Client: What is the target, and where does the binder sit?

Consultant: It is a LiaF domain-containing protein from Nonomuraea, possibly just one domain of it. The site is a patch of phenylalanine-bearing loops and neighbouring strands that carry lysines. All structures and binding effects here are computed rather than measured, so they may be mistaken.

Client: Here is the target sequence: MSASRRPAAIERQVIHSKFSKVVRKGRWVASRHTALSAWFGALIIDLSDAVLPGREISIHADAMFSKVIVRVPENAQVVDEGSSLFGKRNVTAGSTGDGPLIRVLGTSRFSKVIVTRGKDDWNLH

And the starting nanobody, numbered sequentially along its chain: EVQLVESGGGLVQPGGSLRLSCAASGRTFSIEFIGWFRQAPGQEREFVALIIWSNGITDYSDSAKGRFTISRDNAKNTVYLQMNSLKPEDTGVYFCAARLKDDDYRLYWGQGTQVTVSS

A model of the two together, with the target as the first chain:
């Protein structure tokens, strides 16, 4: 079926924020499976202009006393399989087009996890 | 902003107890949580316990559960860490830290108080 597959370091990526703020935005290259680990910090991941490795990717977000923001393309199909304990999850689930499938997983404690669409500037606060 | 002053550290024998205090001043009405962190020589600073300011909900690290108790005195803007059944592994500098509601991730740190558990 897919005979010309290029093996790459884009299959899995881990992004950590510990007592810090980490931002990924612009035309950065996203992995098929991205693990976000935030611990008393902030992680801001903007996929709206990113180079995506295919039509399905996963974001596994584990957060403790942190703020995690993931911005997805406006046409993305978002499936939220994550959970929260003593925190908030504001995840824009469902489909608004025929864009990439983005699966959001992971657990958060005492954290705010936000998944939003488009390029609005309001989420940097 | 918020200033934090720790006290109550010292030298104690294994099995003993200590009570740490963290007095907060400044913009205390904006506090989201106050917590305790510790750092042993050559190691990263680690979470011990915290208390959510608005509702009093507490959280503890695995190493602290069952031995340590965090509490607060609203009238004094003070948070306490009662440490029982102390072990040599609990030795380190204990820091109080707070996050304000209007901050993304910034922690305001105290200067630390030394806890030494030794025979």
């Amino acid at each position: 079926m897919s005979a010309s597959r290029r093996p790459a370091a884009i299959e899995r990526q881990v992004i950590h924020s510990k007592f810090s703020k980490v931002v990924r935005k612009g035309r950065w290259v996203a992995s098929r499976h991205t693990a976000l680990s935030a611990w008393f910090g902030a992680l801001i991941i903007d996929l709206s202009d990113a180079v995506l490795p295919g039509r399905e990717i996963s974001i596994h977000a584990d957060a403790m006393f942190s703020k995690v923001i993931v911005r997805v393309p406006e046409n993305a199909q978002v499936v939220d399989e994550g959970s929260s304990l003593f925190g908030k999850r504001n995840v824009t689930a469902g489909s608004t087009g025929d864009g990439p499938l983005i699966r959001v997983l992971g657990t958060s404690r005492f954290s705010k996890v936000i998944v939003t669409r488009g390029k609005d500037d309001w989420n940097l606060h | 902003e918020v200033q934090l002053v720790e006290s109550g550290g010292g030298l104690v024998q294994p099995g003993g107890s200590l009570r740490l205090s963290c007095a907060a001043s400044g913009r205390t009405f904006s506090i989201e949580f106050i917590g305790w962190f510790r750092q042993a020589p050559g190691q990263e600073r680690e979470f011990v316990a915290l208390i959510i300011w608005s509702n009093g909900i507490t959280d503890y690290s695995d190493s602290a559960k069952g031995r340590f108790t965090i509490s607060r005195d609203n009238a004094k803007n003070t948070v306490y860490l009662q440490m029982n059944s102390l072990k040599p592994e609990d030795t380190g500098v204990y820091f109080c830290a707070a996050r304000l509601k209007d901050d993304d991730y910034r922690l305001y740190w105290g200067q630390g108080t030394q806890v030494t558990v030794s025979s």

How do they meet?

Consultant: The binder's Phe33, Phe47, Leu50 and Ile52 gather around target Phe40, Phe65 and Phe110, while its Phe37, Leu107 and Trp109 meet target Phe19. Binder Glu44, Asp59 and Asp104 form salt bridges with target Lys18, Arg109 and Lys67, respectively.

Client: Taking that as the current lead, what does L107I in CDR3 do?

Consultant: It is expected to hurt badly. Leu107 rests against target Phe19, but the isoleucine mutant has no reliable modelled placement. Branching closer to the backbone may fit poorly here, despite the similar hydrophobicity.

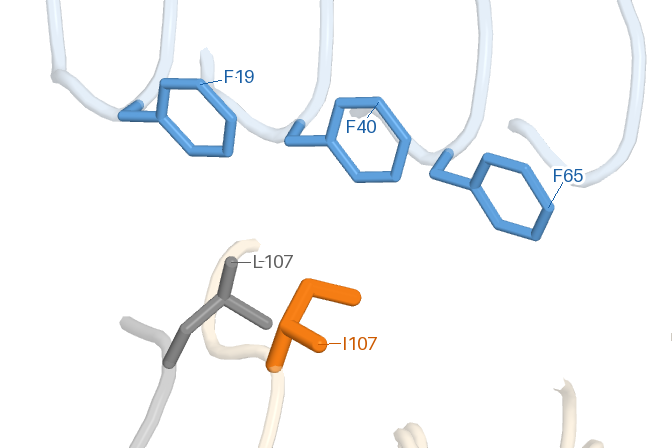
L107I near target Phe19, Phe40 and Phe65, with the old side chain gray, the new one orange and target residues blue. Only one of the repeated predictions is pictured each time, with dashes for its possible hydrogen bonds; some don't hold up in repeat predictions, and the text doesn't count them.

Client: What about D104N/Y105M, also in CDR3?

Consultant: Predicted binding is far weaker, and the complex cannot be modelled with confidence. Asparagine lacks the charge that pairs Asp104 with target Lys67, and methionine lacks the ring that Tyr105 lays over target Ser20, Lys21, Gly41 and Ala42. Either loss could be responsible.

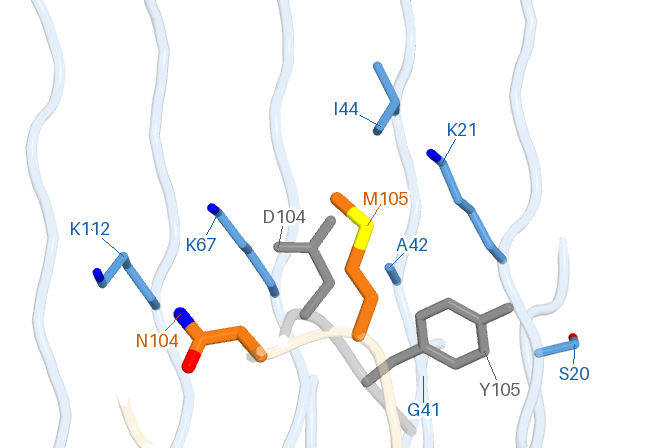
D104N/Y105M with target Ser20, Lys21, Gly41, Ala42 and Lys67.

Client: And D59M in CDR2?

Consultant: Computed binding goes up, making this the current lead. Asp59 touches target Phe110 and pairs with Arg109. Methionine gives up that salt bridge but keeps Phe110 and reaches target Met64 and Phe65, while binder Ile57 loses its contacts. A nonpolar side chain probably suits these oily surroundings better than a charge.

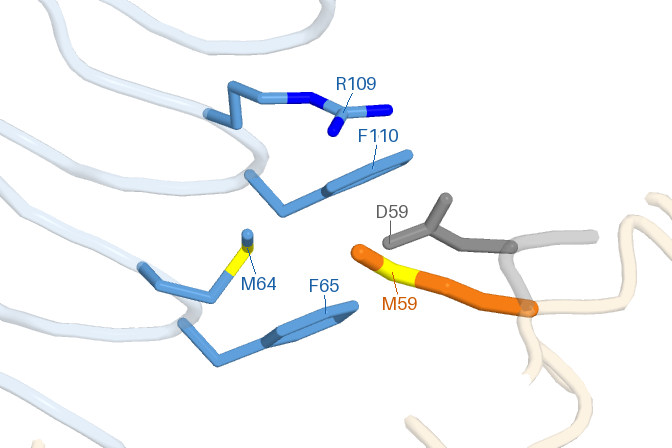
D59M among target Met64, Phe65, Arg109 and Phe110.

Client: How does L50T/L107P compare with that?

Consultant: It is predicted to impair binding severely. In CDR2, Leu50 touches target Phe40 and Phe65, whereas the smaller threonine keeps only Phe65. Pro107 leaves target Phe19 and just grazes Phe40. The salt bridge to target Lys67 also passes from binder Asp104 to Asp103, suggesting that proline reshapes CDR3, though either mutation may be costly.

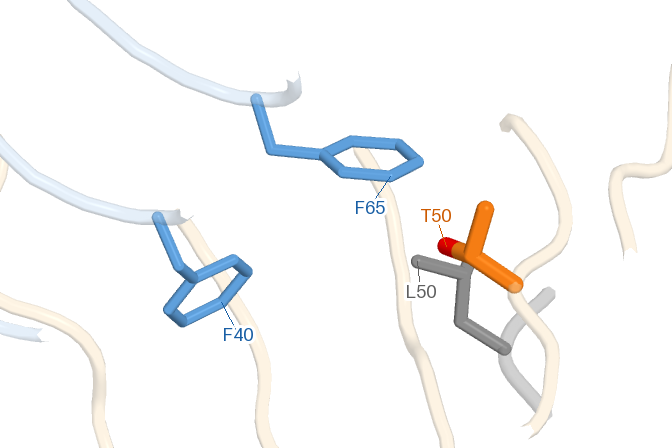
L50T beside target Phe40 and Phe65.

Client: What happens with L50Y/I52V?

Consultant: This pair is expected to reduce affinity sharply, and no dependable binding arrangement emerges. Tyrosine may crowd the space Leu50 occupies by target Phe40 and Phe65, while valine shortens the CDR2 side chain that touches target Phe110. Their effects cannot be separated.

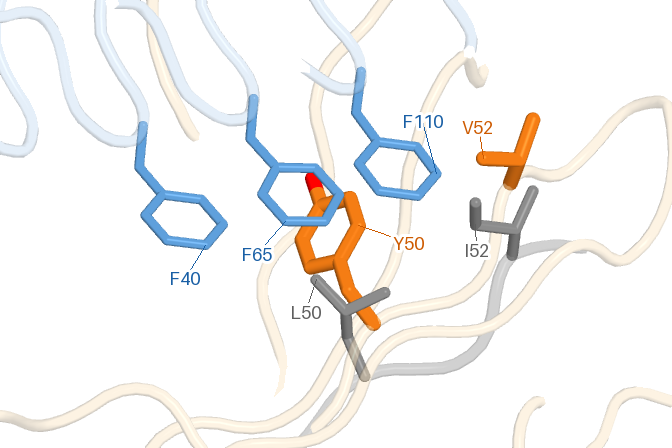
L50Y/I52V with target Phe40, Phe65 and Phe110.

Client: And I52N?

Consultant: Predicted binding is weaker. Ile52 leans on target Phe110, but asparagine finds no lasting partner. Binder Arg99 gains a hydrogen bond to that residue's backbone, and Leu107 reaches target Phe40, yet these apparently fail to replace the nonpolar contact.

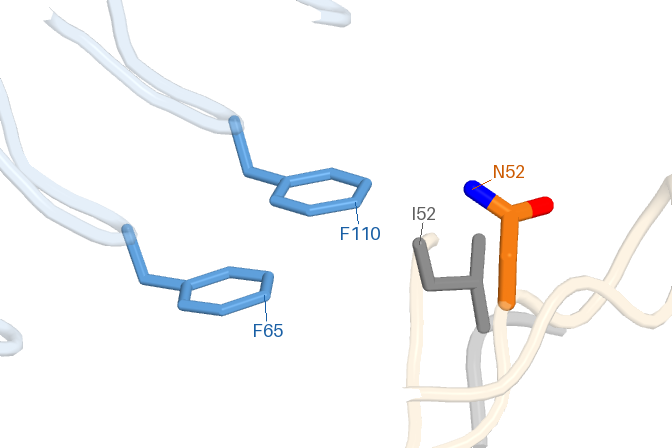
I52N near target Phe65 and Phe110.

Client: What does L50F do?

Consultant: It is expected to hurt. Phenylalanine touches target Phe40 and Phe65, as leucine does, but binder Phe33 loses Phe40. The larger ring may displace its neighbour, even though binder Ile57 and Leu107 pick up contacts.

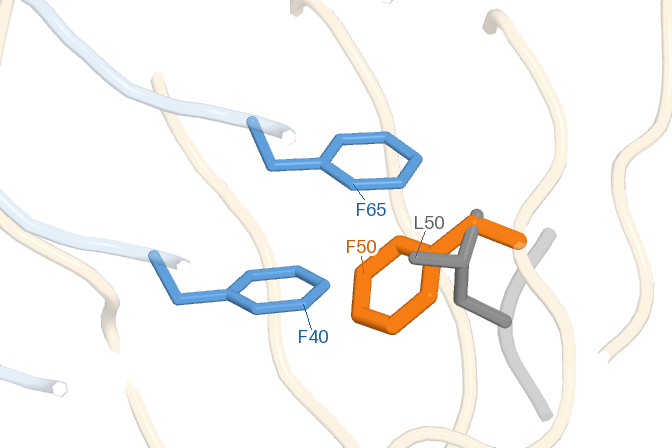
L50F against target Phe40 and Phe65.

Client: And L50M?

Consultant: Computed binding goes down. Methionine keeps the same target partners, and binder Asp104 fits less closely against target Lys67. The contacts don't clearly explain the drop, but leucine's compact, branched shape may simply fit best.

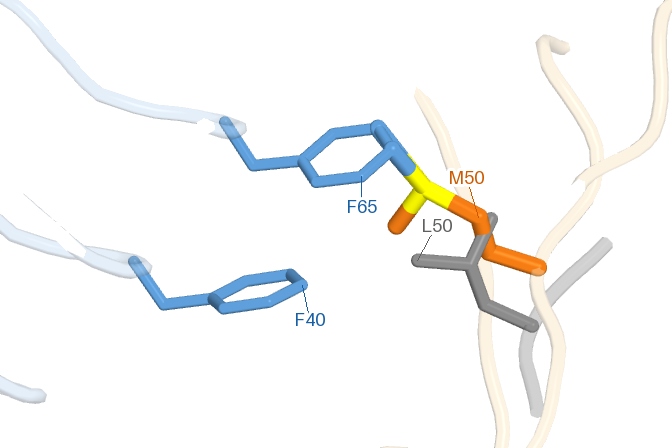
L50M beside target Phe40 and Phe65.

Client: How does M59L/Y105R fare?

Consultant: It is predicted to impair binding. Leu59 retains target Phe110 but loses Met64 and Phe65. Arg105 gives up tyrosine's contacts with target Lys21, Gly41 and Ala42, and hydrogen-bonds to the backbone of target Asn123. It also brings a positive charge close to target Lys67. Repulsion plausibly contributes, though neither mutation is isolated.

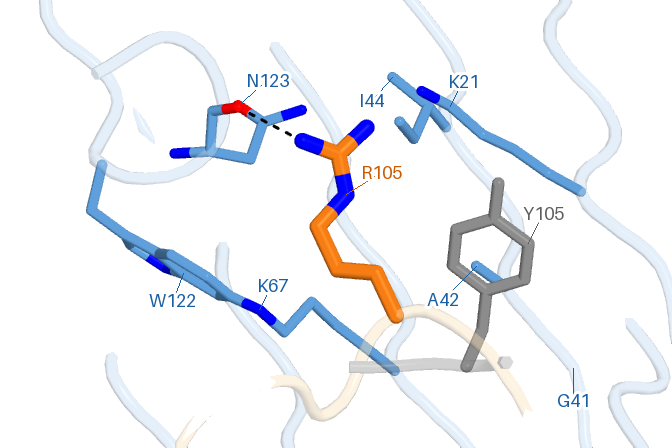
Y105R with target Lys21, Gly41, Ala42, Lys67 and Asn123.

Client: What about M59D/D103A?

Consultant: Predicted binding is weaker. Asp59 recovers the salt bridge to target Arg109 but surrenders Met64 and Phe65, while binder position 103 in CDR3 has no stable contact before or after. This agrees with the earlier preference for methionine over aspartate, although alanine could contribute.

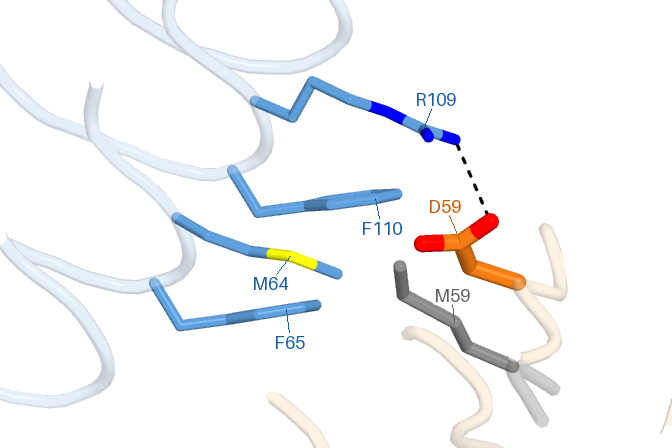
M59D among target Met64, Phe65, Arg109 and Phe110.

Client: And W53L in CDR2?

Consultant: Computed binding is essentially unchanged, so the current lead stays. Neither tryptophan nor leucine consistently touches the target, which probably explains the tolerance.

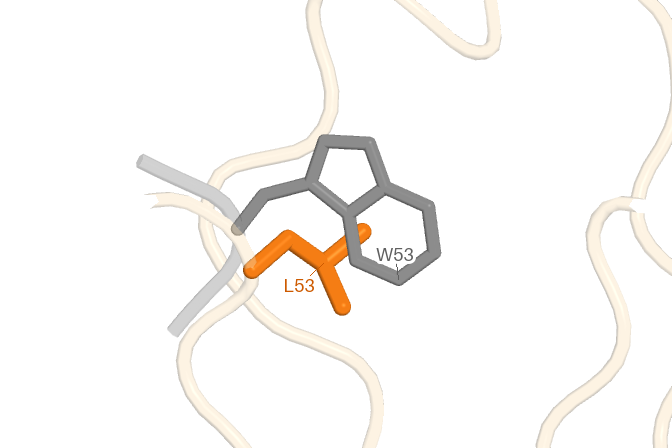
W53L, with no target residue near enough to be drawn.

Client: What is the prediction for R99M/L107Y in CDR3?

Consultant: It is expected to reduce affinity greatly, leaving the binder's placement uncertain. Arg99 lies against target Phe65 and hydrogen-bonds to its backbone, a bond that methionine's side chain cannot make. Tyrosine also adds bulk where Leu107 meets target Phe19. Either could disrupt the fit.

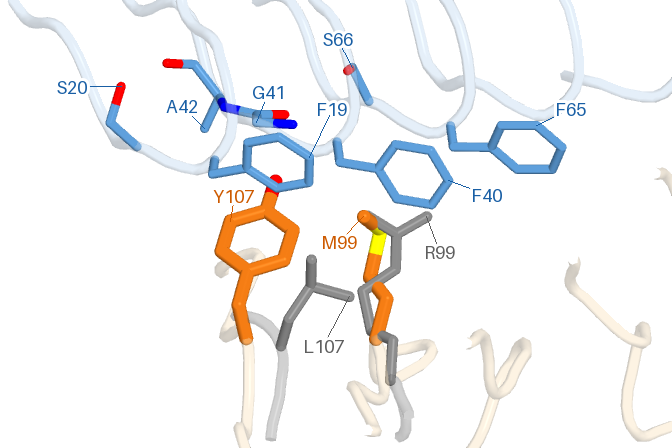
R99M/L107Y with target Phe19, Phe40 and Phe65.

Client: How about I52S?

Consultant: Computed binding goes down. Like asparagine, serine loses target Phe110, again suggesting a need for nonpolar bulk. Binder Arg99 gains a hydrogen bond to the backbone of target Phe40, but Asp104 loses its salt bridge to target Lys67.

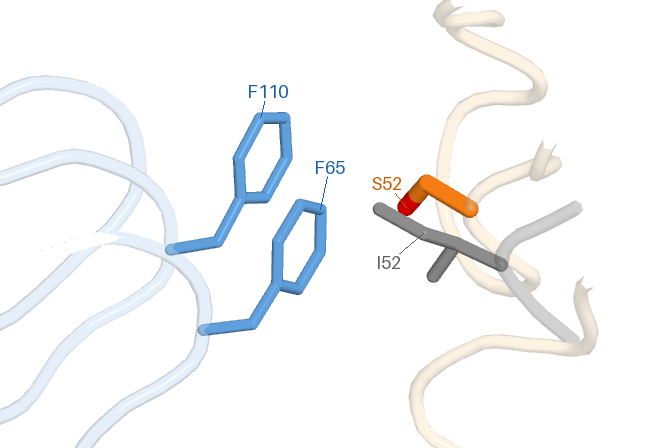
I52S near target Phe65 and Phe110.

Client: And F33A in CDR1?

Consultant: It is expected to hurt. Phe33 spans target Phe40 and Phe65, whereas alanine reaches only Phe65, and binder Met59 loses Phe65 as well. The ring seems both to cover the target and to support the surrounding hydrophobic cluster.

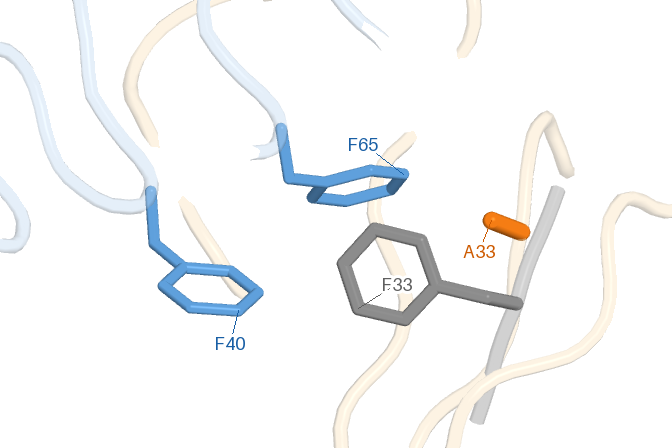
F33A beside target Phe40 and Phe65.

Client: What does R106Y in CDR3 do?

Consultant: It is predicted to improve binding, and this mutant becomes the current lead. Arg106 has no persistent partner, but tyrosine settles against target His125, the last residue of the sequence shown, and their backbones form a hydrogen bond. Binder Asp103 and Asp104 also gain hydrogen bonds to His125. The ring may help gather the target's tail against CDR3, extending the interface.

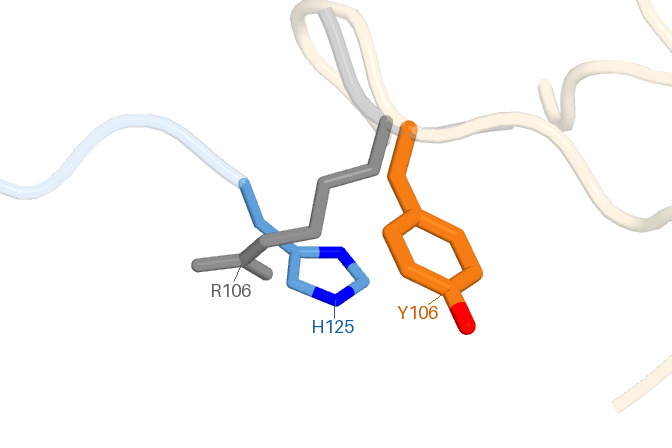
R106Y next to target His125.

Client: What about E32K/M59V on top of that?

Consultant: Predicted binding is stronger, so both mutations pass into the current lead. Position 32 in CDR1 makes no regular contact with either charge. Val59 keeps target Phe65 and Phe110 but lets go of Met64, while binder Leu107 gains target Phe40. Reaching Met64 therefore seems dispensable. The contacts leave open whether the gain comes from valine's fit or the charge reversal.

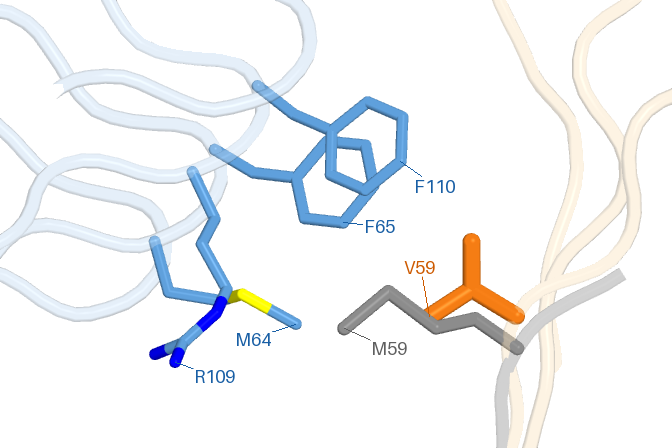
M59V with target Met64, Phe65, Arg109 and Phe110.

Client: And Y105W/L107F?

Consultant: Computed binding falls steeply. Phe107 retains leucine's partners, target Phe19 and Phe40. Trp105 still covers target Ser20, Lys21, Gly41 and Ala42, but loses tyrosine's contacts with Leu124 and His125. Binder Asp103, Asp104 and Tyr106 also lose interactions with His125. One or both larger side chains may dislodge the tail.

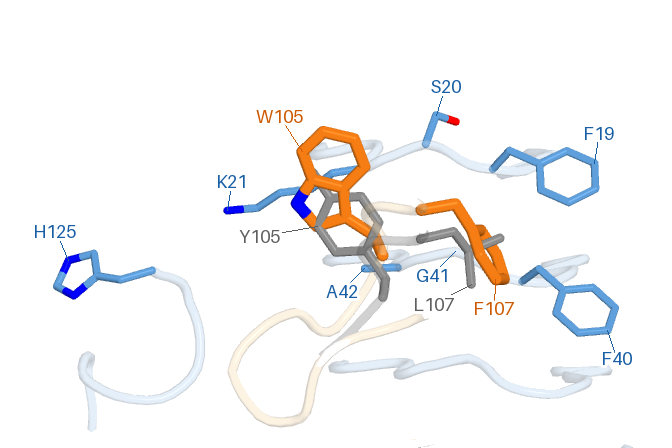
Y105W/L107F with target Phe19, Ser20, Lys21, Phe40, Gly41, Ala42 and His125.

Client: Which design comes out best overall?

Consultant: The one carrying E32K/D59V/R106Y relative to the start. Its predicted binding is far stronger, and its interface is modelled with confidence. Its sequence is: EVQLVESGGGLVQPGGSLRLSCAASGRTFSIKFIGWFRQAPGQEREFVALIIWSNGITVYSDSAKGRFTISRDNAKNTVYLQMNSLKPEDTGVYFCAARLKDDDYYLYWGQGTQVTVSS

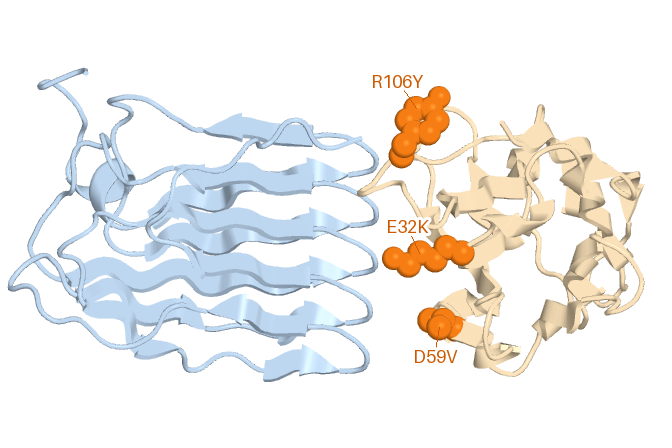
The whole final complex, with the target pale blue, the binder pale orange and side chains that differ from the start as orange spheres.

Client: So what does this target want from a binder?

Consultant: The predictions favor a closely fitted hydrophobic surface over target Phe40, Phe65 and Phe110. On the binder, that means a ring at 33, leucine at 50, isoleucine at 52 and a nonpolar residue such as valine or methionine at 59. Target Phe19 is covered by binder Phe37, Trp109 and Leu107, and every mutant replacing that leucine has much weaker predicted binding, though only isoleucine appears alone.

Around this core, the predictions favor binder Tyr106 against target His125. They also support keeping Tyr105 over target Gly41 and Ala42, Asp104 paired with target Lys67, and Arg99 bonded to the backbone of target Phe65, although these three change only alongside other mutations. Binder position 53 appears tolerant.

Avoid small or polar residues at binder position 52, alanine at 33, aspartate at 59 and, more tentatively, positive charge near target Lys67. Extra bulk at 50, 105 or 107 is also disfavored: the predictions suggest that shape matters here as much as hydrophobicity.